The target is a Knr4/Smi1-like domain-containing protein from Actinomycetota.

Target sequence: MIEPFAGEDMFTGPAVDDALISKAEERLGYRLPSSYLDILRRMNGGLLRRRLCPTSFPTSWADDHFEVRSLLGIGGDHGIDSSGGRGSRDLISEWGYPDIGIVLFDMPSGGHDAVMLDYRDCGSGDEPAVVYIDEDRVPRRVARDFGEFLGLLGGQE

Starting nanobody, numbered sequentially along its chain: EVQLVESGGGLVQPGGSLRLSCAASGFTFSKYPMSWVRQAPGKGLEWVATISLSARYTDYVDSVKGRFTISRDNAKKSLYLQMNSLRAEDTAVYYCAKGAYRRVNSSSRGQGTLVTVSS

All structures and binding changes described here are computed predictions, not measurements.

## Design 1: R103L

Q: What happens when R103L puts leucine in place of an arginine in the binder's CDR3?

A: Predicted binding is essentially unchanged, and the starting nanobody remains the template, the best design so far on which each new change is made. Binder R103 lies against target W61 and hydrogen-bonds to its backbone. Leucine's side chain cannot make that bond, but its placement is uncertain, so the contacts do not explain why the swap is tolerated.

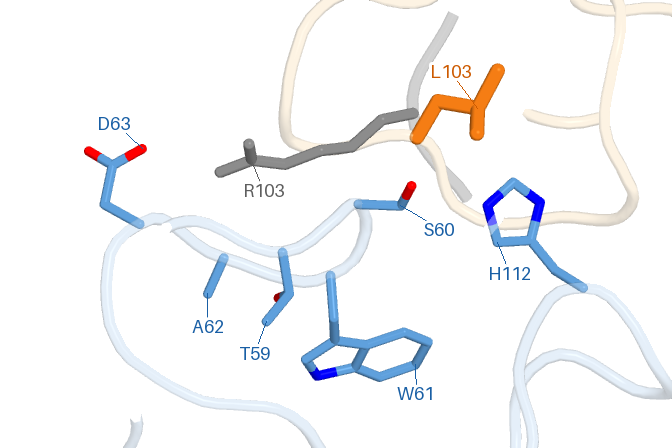
R103L near target W61, A62 and D63, with the old side chain in gray, the new one in orange and target residues in blue. Here and below, any dashes link polar atoms that lie close in one sampled model; the text goes by what most predictions agree on, which may be fewer bonds.

## Design 2: L53R and Y101F

Q: How does the binder fare with L53R in CDR2 and Y101F in CDR3?

A: Predicted binding is greatly improved, and this design becomes the template. R53 keeps leucine's backbone-to-backbone hydrogen bond with target E94. It gives up contact with target W95, but its long polar side chain reaches the backbone of target S93 for a new hydrogen bond. F101, lacking tyrosine's hydroxyl, shifts from resting on target H112 to resting on E135, while its backbone bonds to H112.

Elsewhere, binder W47 and R102 gain contacts with target H112, binder Y57 meets target L91, and binder R103 lets go of target W61. Because the changes arrive together, neither can take the credit alone.

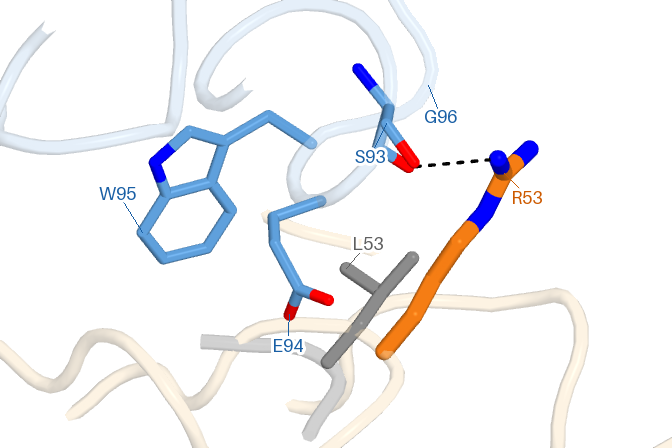
L53R beside target S93, E94, W95 and G96.

## Design 3: R102F

Q: What is the effect of R102F, an aromatic ring in place of a CDR3 arginine?

A: It is predicted to destabilize the complex severely, so the template stays. Binder R102 lies against target W61 and H112, and its backbone hydrogen-bonds to target H112 and E135. The variant cannot be placed reliably. A rigid ring may fit poorly where a flexible, positive side chain runs near the acidic E135.

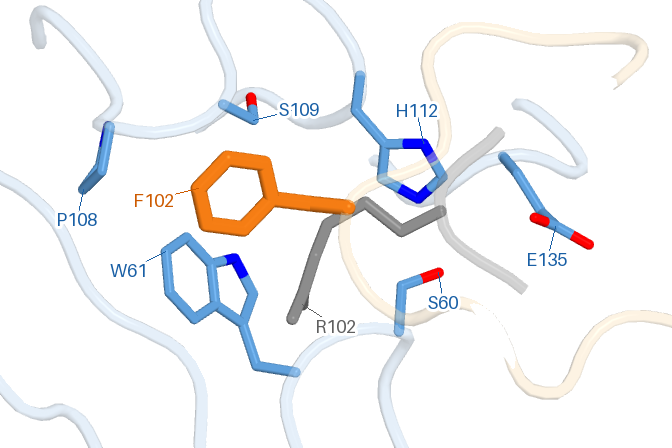
R102F among target W61, S109, H112 and E135.

## Design 4: R56G

Q: What follows when R56G removes a side chain from CDR2?

A: Predicted binding is sharply reduced, and the change is dropped. Binder R56 forms a salt bridge with target D90, hydrogen-bonds to the backbone of target G84 and leans on target E94. Glycine retains only a glancing contact with E94. The likely cost is the loss of both reach and positive charge beside an acidic helix.

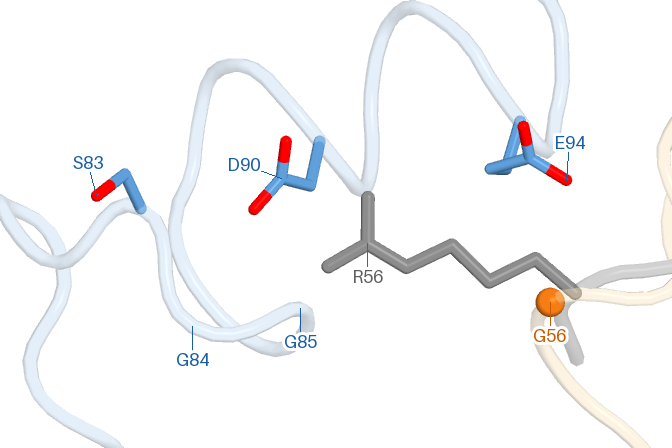
R56G near target G84, D90 and E94.

## Design 5: S52N and F101Y

Q: S52N lengthens a polar CDR2 side chain, and F101Y restores the CDR3 tyrosine. What is the result?

A: The pair is predicted to destabilize the complex strongly and is not kept. In the template, S52 hydrogen-bonds to target E94 while nestling against E94 and W95, and F101 contacts target H112 and E135. The new arrangement is uncertain. Asparagine may be too large for the serine's space, the restored hydroxyl may undo some of the gain in design 2, or both.

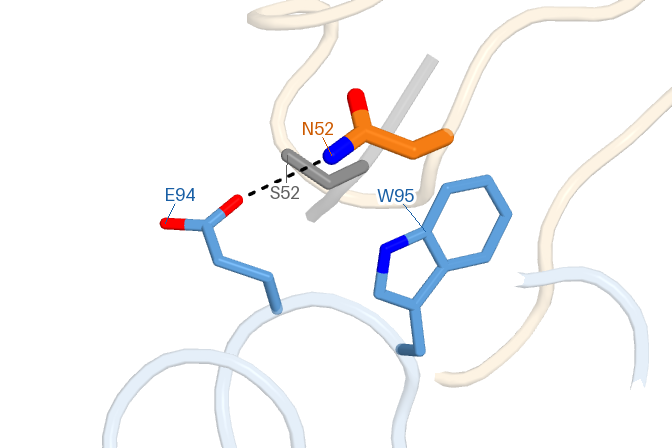
S52N beside target E94 and W95.

## Design 6: I51V and R56E

Q: Within CDR2, what comes of trimming one side chain with I51V and reversing a charge with R56E?

A: Predicted binding is greatly reduced, and the template stands. Binder I51 only grazes target W95, whereas R56 pairs with target D90. No dependable structure emerges, but a glutamate near target D90 and E94 would be expected to repel them. That reading agrees with R56G, though a contribution from I51V cannot be excluded.

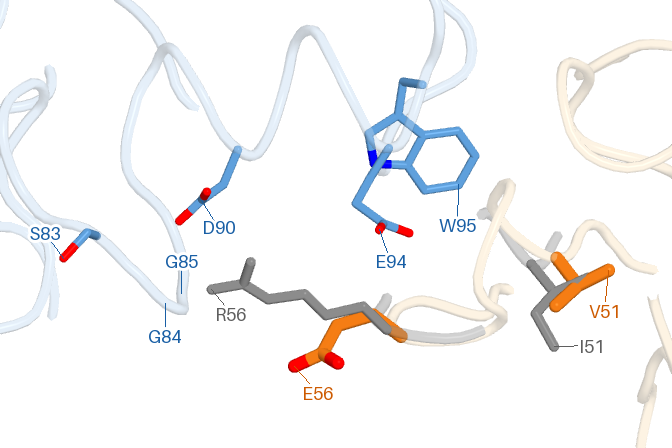
R56E and I51V with target G84, D90, E94 and W95.

## Design 7: S54D

Q: How does the complex respond to S54D, a serine-to-aspartate change in CDR2?

A: A large destabilization is predicted, so S54 stays. This binder serine hydrogen-bonds to target E94 through both its backbone and its hydroxyl. The aspartate's position is unresolved, but replacing a hydrogen-bond donor with a carboxylate probably sets two negative charges against each other.

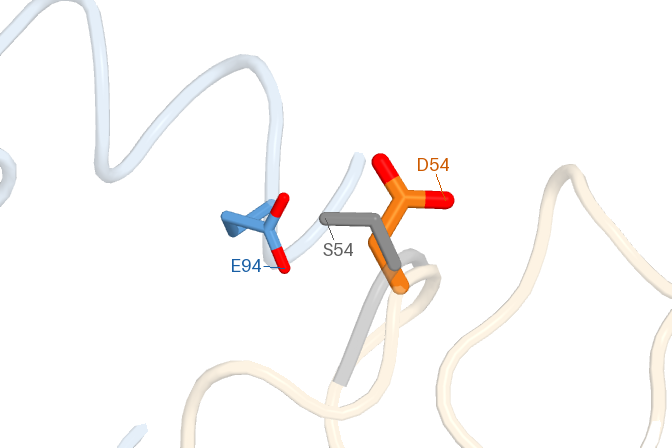
S54D next to target E94.

## Design 8: S52I

Q: What does S52I, a branched hydrophobic residue in CDR2, do on its own?

A: It reduces predicted binding steeply and is discarded. Isoleucine has no hydroxyl to replace the bond from binder S52 to target E94, and its bulk may crowd target W95. With no trustworthy placement this remains an inference, but it suggests that the change at position 52 could have been enough to harm design 5.

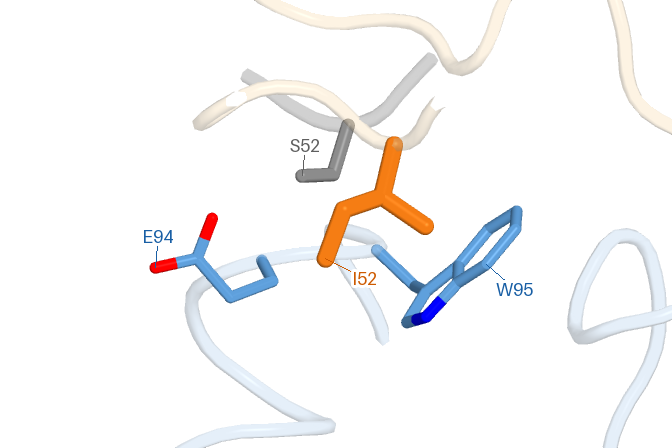
S52I alongside target E94 and W95.

## Design 9: R102V

Q: What happens when R102V puts a short hydrophobic side chain into CDR3?

A: Predicted binding is much reduced, and the template keeps its arginine. Valine still touches target H112 but loses the contact with target W61 and the backbone hydrogen bonds to H112 and E135. The neighboring binder F101 also loses its backbone bond to H112. Taken with R102F, this suggests that arginine's long, flexible side chain helps hold the loop's backbone in position.

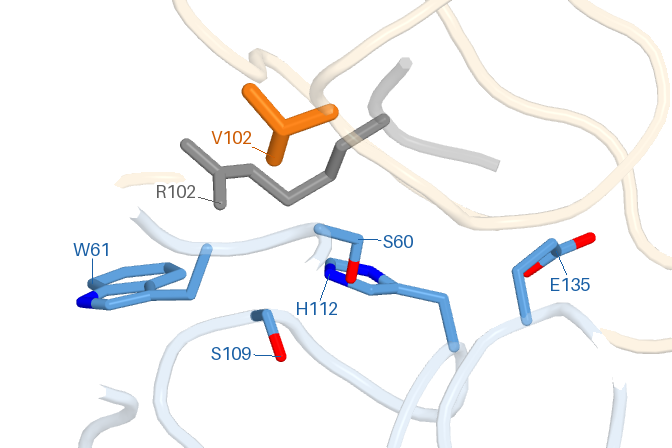
R102V among target W61, H112 and E135.

## Design 10: G99N

Q: G99N adds a polar side chain near the start of CDR3. How does this design compare with the template?

A: It is predicted to stabilize the complex and becomes the new template. Binder G99 has no consistent contact with the target, while N99 hydrogen-bonds to target H112 through both backbone and side chain.

The surroundings adjust as well. Binder F101 trades its backbone bond to target H112 and its contact with E135 for packing against target W61, S109 and H112, and binder W47 leaves H112. The gain plausibly comes from the new hydrogen bonds together with a better-seated ring.

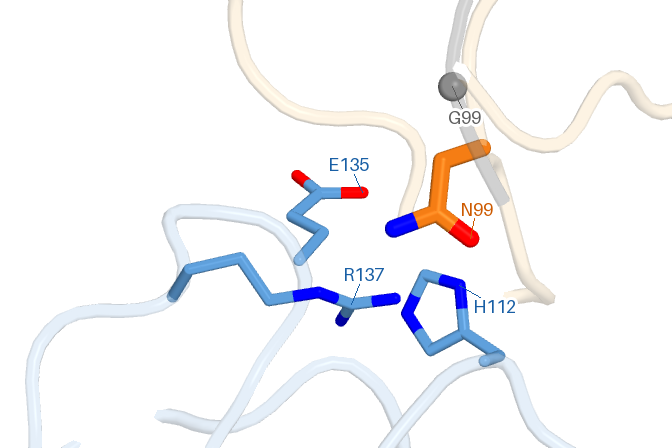
G99N near target H112, E135 and R137.

## Design 11: Y32T and Y57L

Q: What is the outcome of replacing two tyrosines, with Y32T in CDR1 and Y57L in CDR2?

A: Predicted binding is improved, and both changes join the template. Binder position 32 makes no lasting target contact before or after. L57 preserves the tyrosine's packing against target R86, E94 and W95, but loses its contact with L91 and its hydrogen bond to the G85 backbone. Binder R56 also loses its bond to target G84 and its packing against D90.

These losses do not explain the improvement, and the two changes are not separated. Still, an aliphatic side chain appears sufficient at position 57.

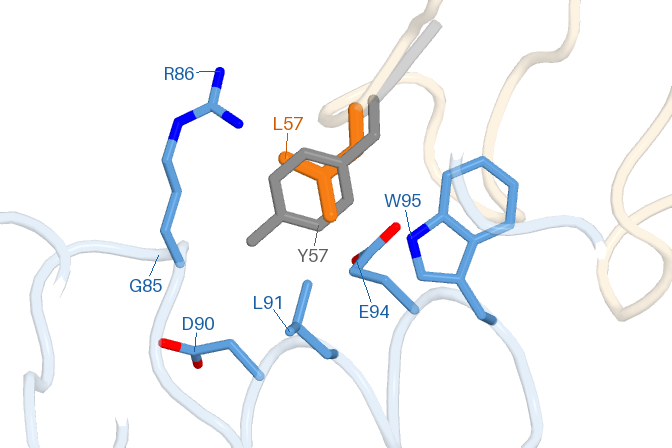
Y57L with target G85, R86, L91, E94 and W95.

## Design 12: S52I and S54R

Q: How does the binder fare when S52I and S54R replace both CDR2 serines?

A: The pair is predicted to destabilize the complex greatly, and neither change is kept. Both serines donate hydroxyl hydrogen bonds to target E94, and the variant has no reliable bound arrangement. Arginine could in principle pair with E94, but it does not rescue this design. Since S52I is already damaging alone, the effect of S54R itself remains unknown.

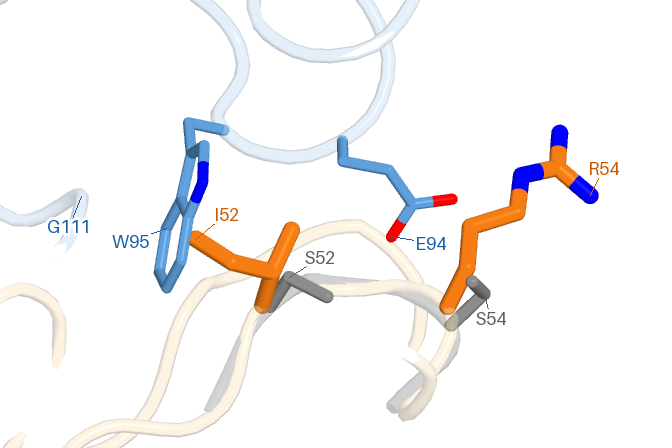
S52I and S54R, laid onto the template's pose, near target E94, W95 and G111.

## Design 13: A55K and A100Q

Q: What results from enlarging two alanines, with A55K in CDR2 and A100Q in CDR3?

A: Predicted binding is heavily reduced, leaving the template as it is. Binder A55 only brushes target E94, and A100 has similarly faint contact with target H112 and E135. Such light contacts do not account for the drop, and the new side chains cannot be located with confidence. One or both may crowd the interface or disturb a loop's shape.

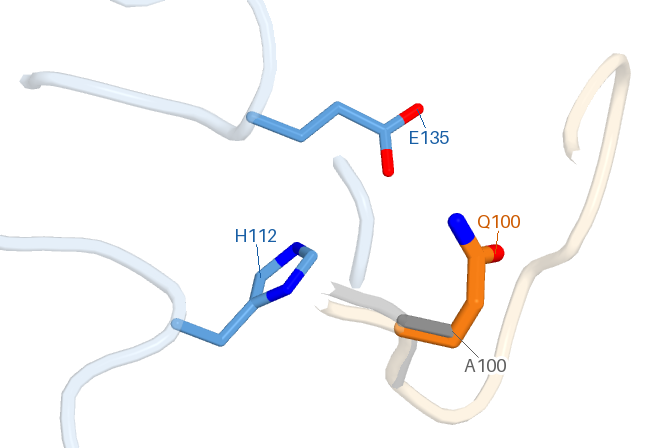
A100Q beside target H112 and E135.

## Design 14: N99G and N105G

Q: What happens when N99G and N105G turn two CDR3 asparagines into glycines?

A: The complex is predicted to be far less stable, so both asparagines stay. Binder position 99 loses its hydrogen bonds to target H112 and now merely skims H112 and E135. Position 105 has no persistent target contact in either form.

Binder R103 also loses two contacts it has in the template, packing against target A62 and a salt bridge with D63. New contacts from binder A100 to target H112 and binder R102 to target A62 evidently do not compensate. Design 10 points to N99G as a contributor, although N105G may loosen the loop further.

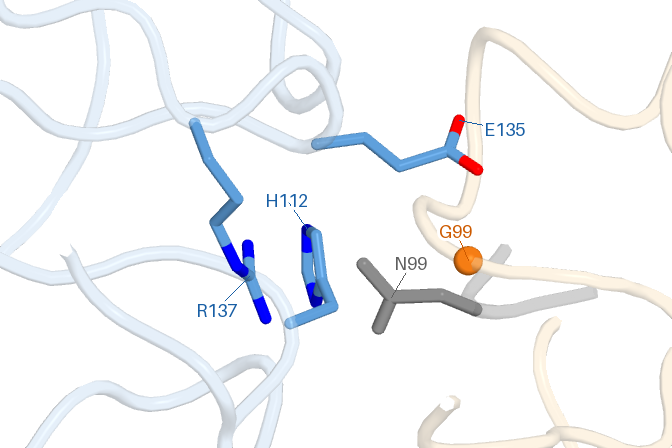
N99G near target H112, E135 and R137.

## Design 15: A55G

Q: What is the effect of A55G, which removes a methyl group from CDR2?

A: Predicted binding is improved, and the change is carried forward. Alanine and glycine both make only marginal contact with target E94, so the contacts offer no explanation. Glycine allows backbone angles that other residues disfavor, which may ease the turn between binder S54 and R56. That would also be compatible with the poor result of the design containing A55K.

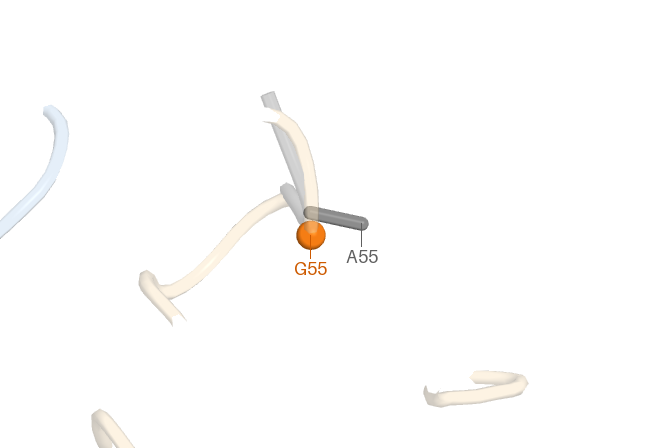
A55G, with no target residue close enough to be drawn.

## The resulting design

The best design overall is design 15, which carries Y32T, L53R, A55G, Y57L, G99N and Y101F. Its predicted binding is greatly improved over the starting nanobody, and its interface is modelled with confidence.

Final sequence: EVQLVESGGGLVQPGGSLRLSCAASGFTFSKTPMSWVRQAPGKGLEWVATISRSGRLTDYVDSVKGRFTISRDNAKKSLYLQMNSLRAEDTAVYYCAKNAFRRVNSSSRGQGTLVTVSS

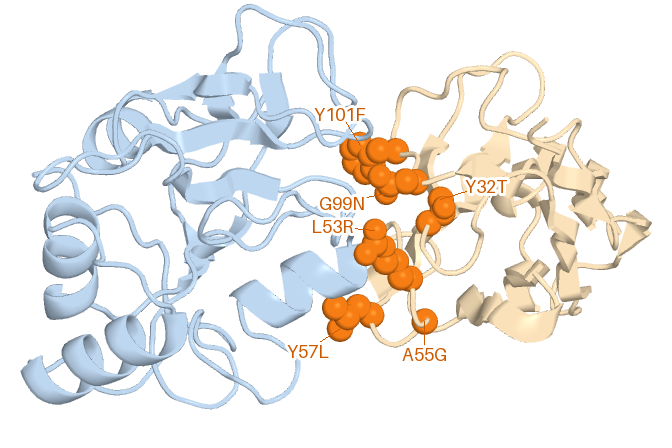
The whole final complex, with the target in pale blue, the binder in pale orange and the side chains that differ from the start as orange spheres.

## What this target wants from a binder

The predictions favor a binder that engages two patches. The first is the target's acidic helix around E94 and W95. Here they favor small hydrogen-bond donors at binder S52 and S54, both directed at E94, with glycine at 55. Long, positive side chains flank them: R53 bonds to the backbone of target S93, and R56, in the final design, forms a salt bridge with target E94 and bonds to the G85 backbone. Binder P33, T50 and L57 supply the packing against target W95.

The second patch consists of the target loops bearing W61, S109 and H112. The favored CDR3 has asparagine at 99 against H112, phenylalanine at 101 across target S60, W61, S109 and H112, and arginine at 102 along W61. Binder R103 ends up bonded to the backbones of target T59 and A62 and paired with D63, although leucine is tolerated there in the starting design. Outside CDR3, binder W47 rests on target S109, and binder D59 forms a salt bridge with target R69.

The predictions argue against acidic residues facing target D90 and E94, a larger side chain at binder position 52, loss of the arginine at 56 and hydrophobic replacements at 102. Enlarging positions 55 and 100 together is also disfavored, as is placing glycine at both 99 and 105.